Nanobody variants against a Streptomyces acyl carrier protein

The target is an acyl carrier protein from Streptomyces.

Target sequence: MASPALTREFVEQFVLAELVRLGAEESEIGSGAALEDLGLDSLDMTELGTAVKRHLGVEVRPRDFEDVVVVQDALDVVHGRAGL

Starting nanobody, numbered sequentially along the chain: EVQLVESGGGLVQPGGSLRLSCAASGFTFSKYFMSWVRQAPGKGLEWVATISTTGSLIYYVDSVKGRFTISRDNAKKSLYLQMNSLRAEDTAVYYCARGLYYDGSGYSLEFFEHRGQGTLVTVSS

Backbone model:
């Protein structure tokens, strides 16, 4: 079965779901939440990039996450790399 | 074995409502994000909505916002889609799909690969 078309909303739900899988609490996750406060480290962000590449076909390198502080920053990186 | 069984589809006039259900078995339902996806005749697959494990995070494709409501009942291992103000463009086979595995030691390719056989929604005069 073909993958769904990539929309901003689909990518957002995927990234947020992945952050929860990596250990973020659902009740604490919001666009302004700091990734460090959610318990996520640089290894987790590398795993996010791997999941994004594998499941969405969007290339996100570890360097692309260097300036990410809050959840919205991570969403912005992935949206930008996906051309959204 | 993972099973997802959709029901509740049918023929409805524009402006009408339908409620879709999905019965899940063979996995720990409460540990997965769940989604609805749809495929219109001759078209590609379109993501419709996703609900988090507890229901605290809910996302919709823009075209259904304000008309569709996703919900879940973890005790009954069931996923729902209430569809109101239906339009001809909503005509599609609707599928219940399991999201990413919340508990695991590695990545899975199970996203959208574990879905039911679908339930047909036809919106027509």

All structures and effects on binding are computed predictions, not measurements.

(1) F33→E replaces a binder CDR1 ring that rests on target A17 and V20. The variant looks like a far worse predicted binder than the starting design, which remains the incumbent. No reliable binding mode emerges, probably because a carboxylate is costly to bury against these nonpolar helix residues.

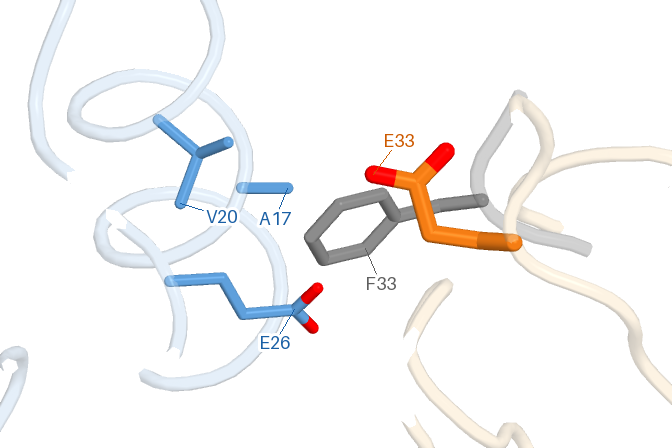
F33→E near target A17, V20 and E26, with the old side chain gray, the new one orange and target residues blue. In every panel, a dashed line is a polar contact in that particular model; only those that persist from model to model count as bonds in the text.

(2) T54→P + Y59→E alters CDR2, where T54 hydrogen-bonds to target E26 and Y59 lies against target E12, Q13 and L16. Judged against the incumbent, the pair greatly diminishes predicted binding. The complex is uncertain. Losing a hydrogen-bond donor or placing an acid near target E12 could each be responsible.

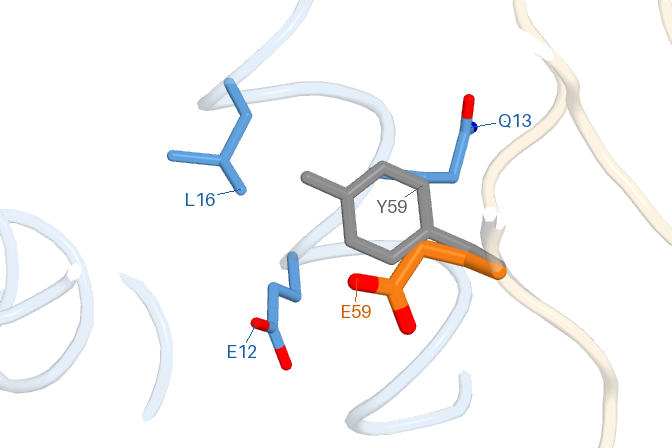
Y59→E, overlaid on the earlier pose, with target E12, Q13 and L16.

(3) L109→I changes a CDR3 residue that only grazes target H55. The mutation is expected to leave the binder about as potent as the incumbent and is not kept. Isoleucine makes the same marginal contact, so branching seems to matter little here.

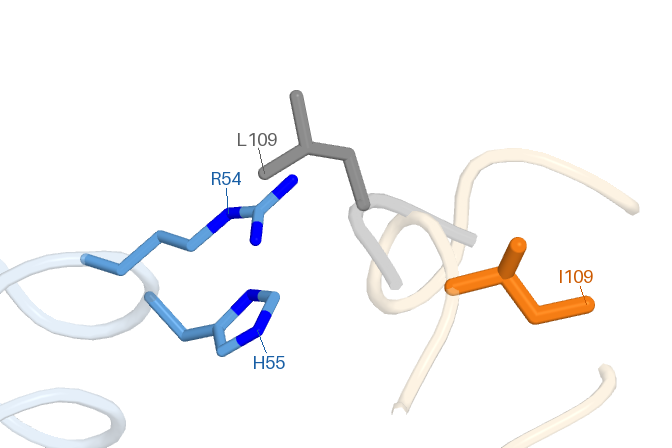
L109→I beside target R54 and H55.

(4) F33→I + F112→R removes two binder rings, the first on target A17 and V20, the second on target M1, P4 and F10. For this variant, modelled association is strongly disfavored relative to the incumbent. The binder cannot be placed reliably. Isoleucine may cover less surface, and arginine brings charge to a nonpolar patch, but their effects are not separated.

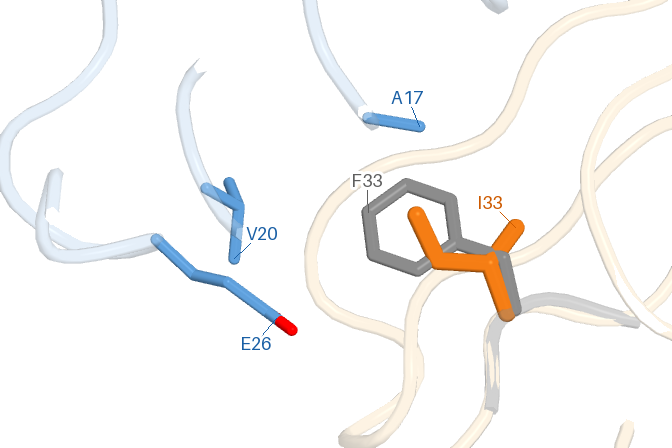
F33→I, overlaid on the earlier pose, with target A17, V20 and E26.

(5) T53→K replaces a CDR2 threonine that hydrogen-bonds to target E26 through both backbone and side chain. In a word, the prediction is worse. No dependable pose results despite the complementary charge, perhaps because lysine is too long for a loop held so close to the glutamate.

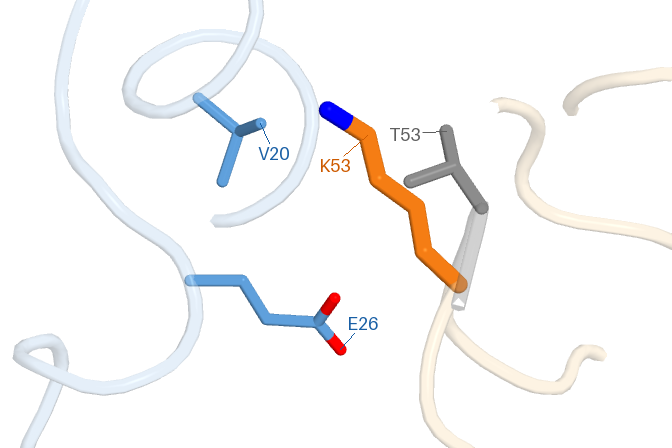
T53→K near target V20 and E26.

(6) S108→L enlarges a CDR3 residue that makes a backbone hydrogen bond to target H55. The computed binding verdict is neutral, and serine stays. Leucine leans against the histidine instead, suggesting an even trade of a polar contact for packing.

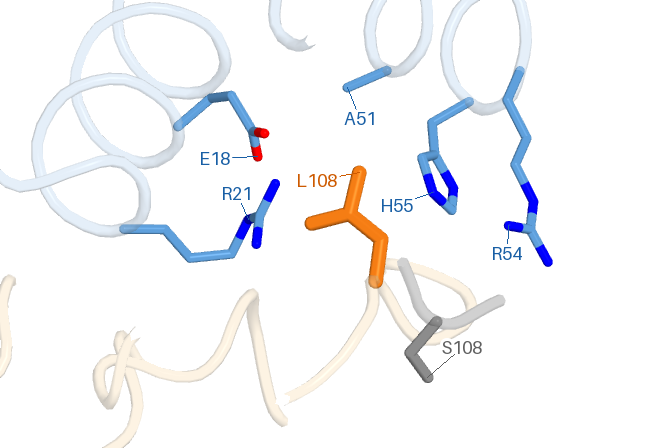
S108→L with target E18, R21, A51, R54 and H55.

(7) T53→P again replaces the threonine doubly bonded to target E26. The variant looks like a better predicted binder and becomes the incumbent. Proline loses both bonds and scarcely reaches the glutamate, but binder T54 now packs against it, and framework L45 gains a backbone-to-backbone hydrogen bond with target A5. Proline restricts backbone rotation and may hold CDR2 in a shape that serves its neighbors.

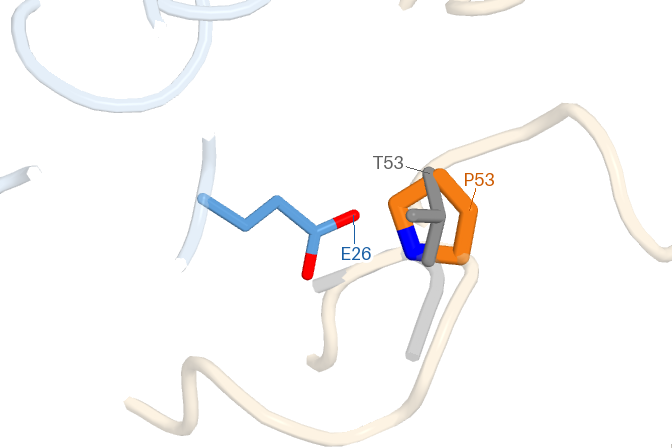
T53→P beside target E26.

(8) Y102→F removes the hydroxyl from a CDR3 ring lying against target V20 and E26. Compared with the incumbent, it confers sharply diminished predicted binding. The binding mode becomes uncertain. The tyrosine shows no hydrogen bond to the target, so its contacts do not explain so large a loss.

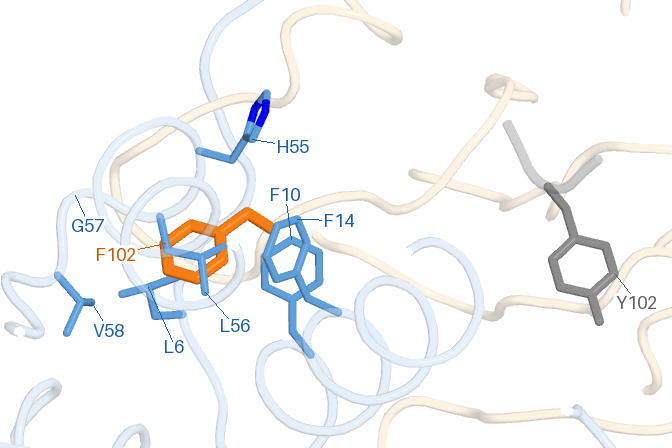
Y102→F, overlaid on the earlier pose, with target residues including F10, F14 and H55.

(9) T54→K + L100→I changes a CDR2 hydrogen-bond partner of target E26 and a CDR3 leucine resting on target A17 and E18. The pair is predicted to render the binder less potent than the incumbent. K54 forms a salt bridge with target E25, and I100 meets target F10 and F14. The pose shifts: CDR2 gains backbone bonds to target E26, while binder L45 loses its bond to target A5 and binder W47 leaves target P4 and F10. These framework losses may outweigh the gains.

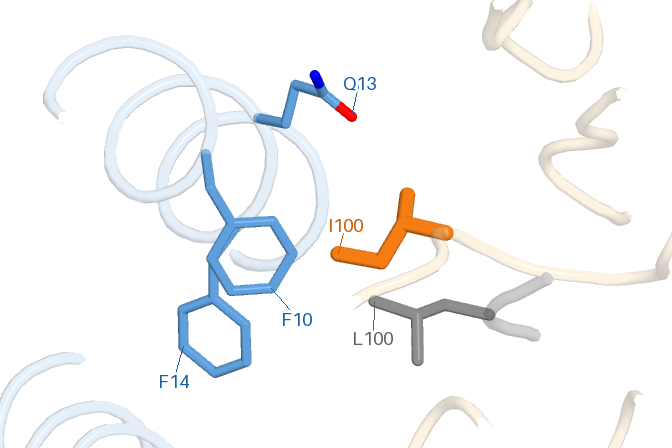
L100→I with target F10, Q13 and F14, the earlier binder overlaid on the new pose.

(10) T54→S trims a methyl group from the threonine that bonds to and packs against target E26. Modelled association is on par with the incumbent, which is retained. Serine bonds to the glutamate through side chain and backbone, while binder F111 loses contact with target P4. The hydroxyl appears to be the useful feature.

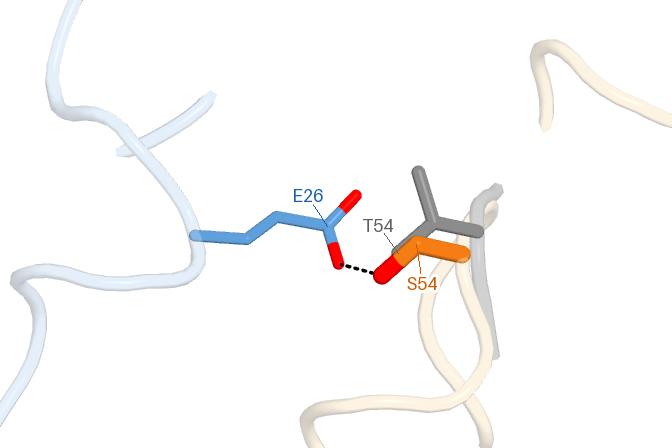
T54→S beside target E26.

(11) F33→Y + Y107→W enlarges the CDR1 residue on target A17 and V20 and a CDR3 residue that, in the incumbent, only brushes target H55. In short, the prediction is far worse. No convincing complex forms. Either a hydroxyl at the nonpolar patch or the bulkier indole could be at fault.

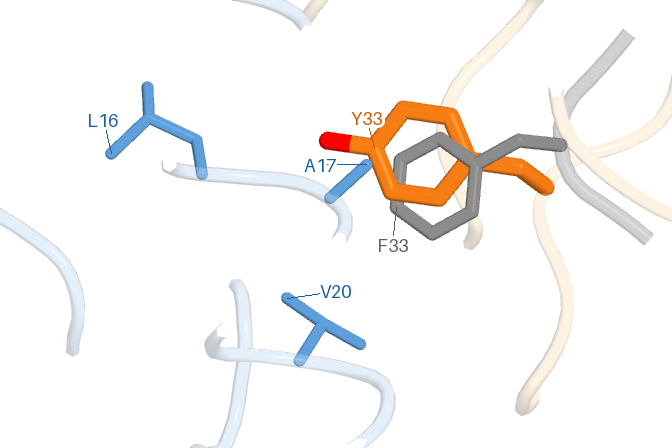
F33→Y near target L16, A17 and V20.

(12) F33→M + Y102→G replaces two rings that share target V20 and also touch target A17 and E26, respectively. The computed binding verdict is unfavorable. M33 reaches only target A17, and G102 makes no lasting contact. Uncovering the valine is a plausible cost, and glycine may also loosen CDR3.

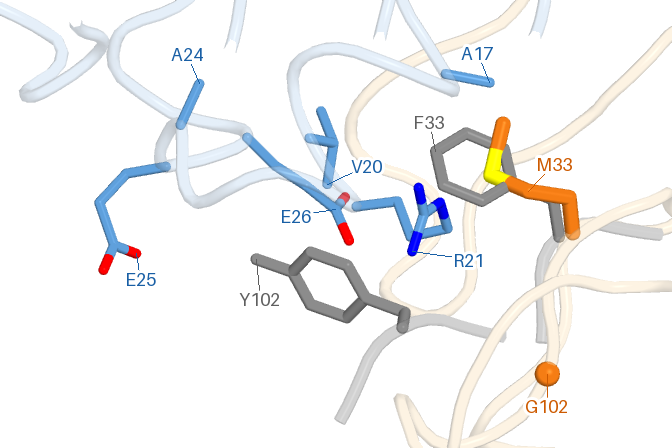
F33→M + Y102→G with target residues including A17, V20, R21 and E26.

(13) S52→Y replaces a small CDR2 residue hydrogen-bonded to target E26. The variant looks like a much worse predicted binder than the incumbent. Its placement is unresolved; the ring probably cannot fit where serine presents its hydroxyl to the carboxylate.

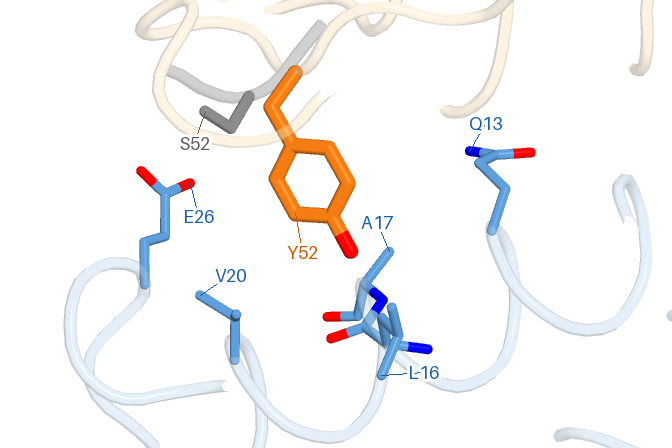
S52→Y with target Q13, L16, A17, V20 and E26.

(14) F33→Y + P53→V changes the ring on target A17 and V20 and the proline at the edge of target E26. Judged against the incumbent, the pair diminishes predicted binding. Y33 keeps only target A17, V53 has no stable contact, and binder T54 and F111 lose packing on target E26 and P4, respectively. Poorer ring fit and a less constrained CDR2 could both contribute.

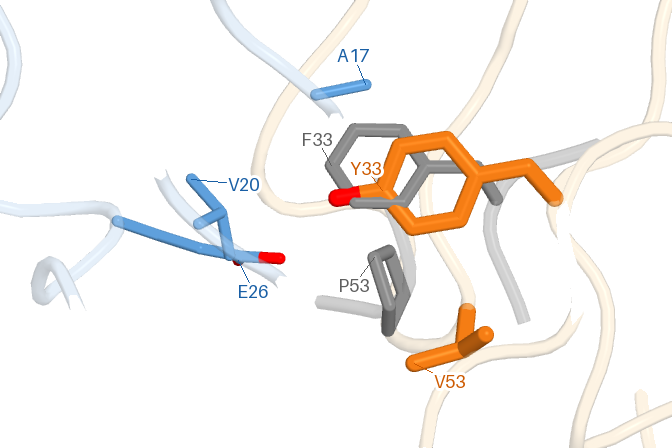
F33→Y + P53→V near target A17, V20 and E26.

(15) P53→W puts a large aromatic residue where proline skims target E26. It is expected to render the binder far less potent than the incumbent. No trustworthy pose is found. Together with the lysine and valine variants, this suggests that the position favors compactness and a particular backbone shape.

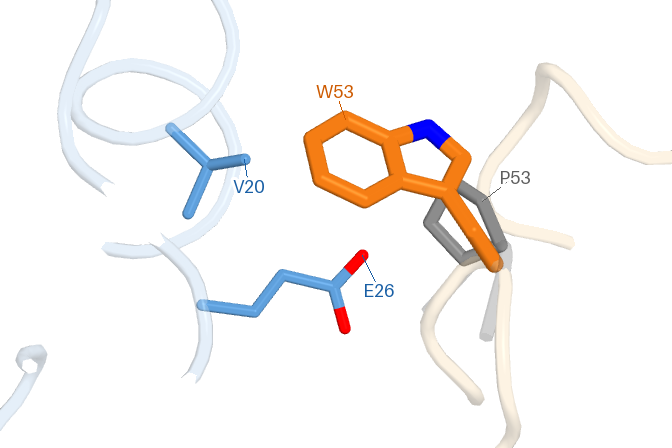
P53→W, overlaid on the earlier pose, with target V20 and E26.

(16) Y101→D + F111→Y alters CDR3, where Y101 grazes target R21 and F111 sits against target P4, F10, F14 and H55. Modelled association is strongly favored over the incumbent, and both mutations are carried forward. Y111 keeps target F10 and F14 and adds a hydrogen bond to target Q13, while D101 remains marginal to target R21. The new bond is a plausible cause, although attraction between aspartate and arginine may help, and neither mutation is tested alone.

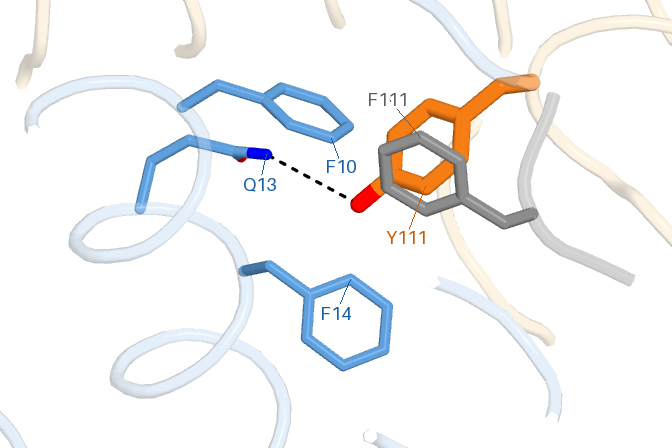
F111→Y with target F10, Q13 and F14, the earlier binder overlaid on the new pose.

(17) Y59→L shrinks a CDR2 residue lying on target Q13 and L16. In a word, the prediction is better, and the variant becomes the incumbent. Leucine retains both contacts. Binder S52, S56 and D62 gain packing on target E26, S27 and E9, respectively, while binder T50 and L57 lose it on target Q13 and E26. A smaller nonpolar side chain may let CDR2 settle more comfortably.

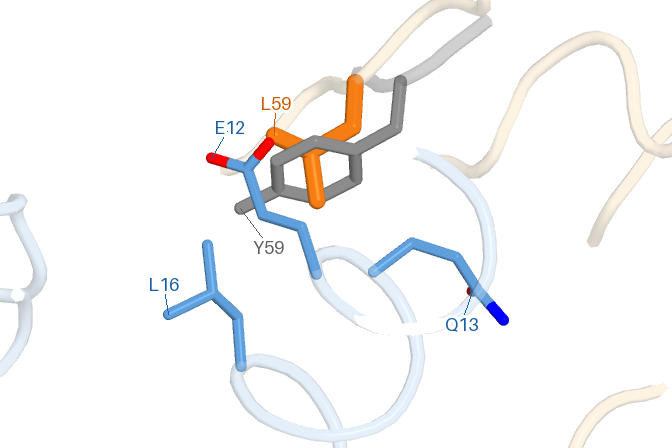
Y59→L near target E12, Q13 and L16.

(18) Y102→F + Y107→L replaces two CDR3 tyrosines. Y102 rests on target V20, and Y107 now hydrogen-bonds to target E18 and R21 while lying against target R21, R54 and H55. The computed binding verdict is unfavorable. F102 touches target V20 and R21, but L107 merely brushes target H55. Loss of the Y107 network is a likely cost, though Y102→F alone is also harmful in variant 8.

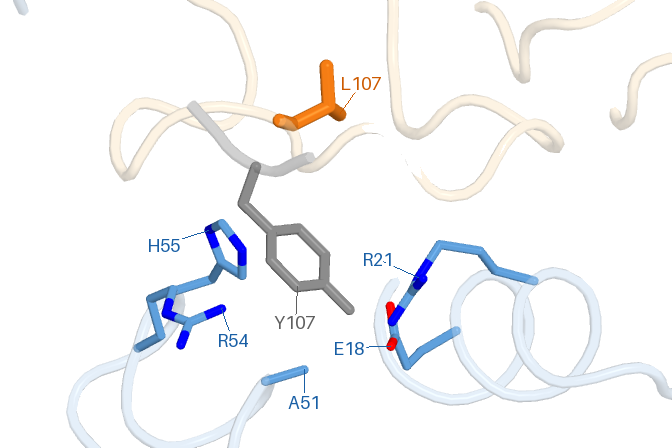
Y107→L with target E18, R21, A51, R54 and H55.

The best design overall is variant 17, carrying T53→P + Y59→L + Y101→D + F111→Y. It is predicted to bind far better than the start, and its interface is modelled with confidence.

Final sequence: EVQLVESGGGLVQPGGSLRLSCAASGFTFSKYFMSWVRQAPGKGLEWVATISPTGSLILYVDSVKGRFTISRDNAKKSLYLQMNSLRAEDTAVYYCARGLDYDGSGYSLEYFEHRGQGTLVTVSS

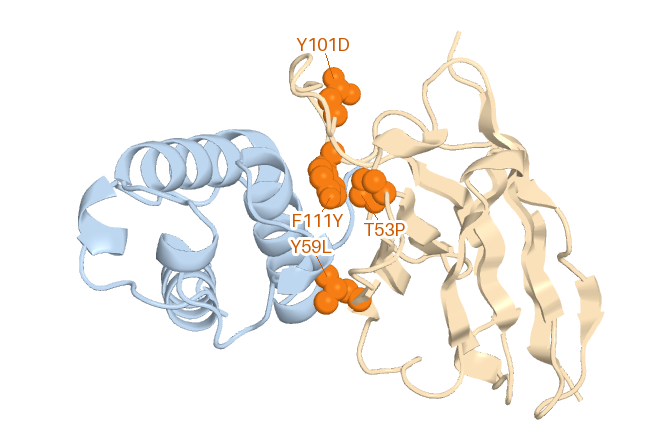
The final complex, with the target pale blue, the binder pale orange and side chains that differ from the start as orange spheres.

The predictions favor a binder that covers the target's nonpolar surface with rings: F33 and Y102 around target V20, and W47, Y111 and F112 around target F10. Leucine suits binder position 59 against target Q13 and L16, while binder L100 meets target F14 and H55 and framework L45 holds the target's N-terminal segment. Tyrosines at binder positions 107 and 111 combine packing with hydrogen bonds, although the benefit of Y111 is seen only alongside D101.

Around target E26, the predictions favor small hydroxyl side chains at binder positions 52, 54 and 56, with proline at 53. They disfavor bulk at 52, long or large residues at 53, an acid at 33 and loss of the Y102 hydroxyl. Every variant that replaces F33 fares worse, though most carry a second mutation. Neither variant that places lysine near the target's acidic loop improves predicted binding, which suggests that fit matters more there than opposite charge.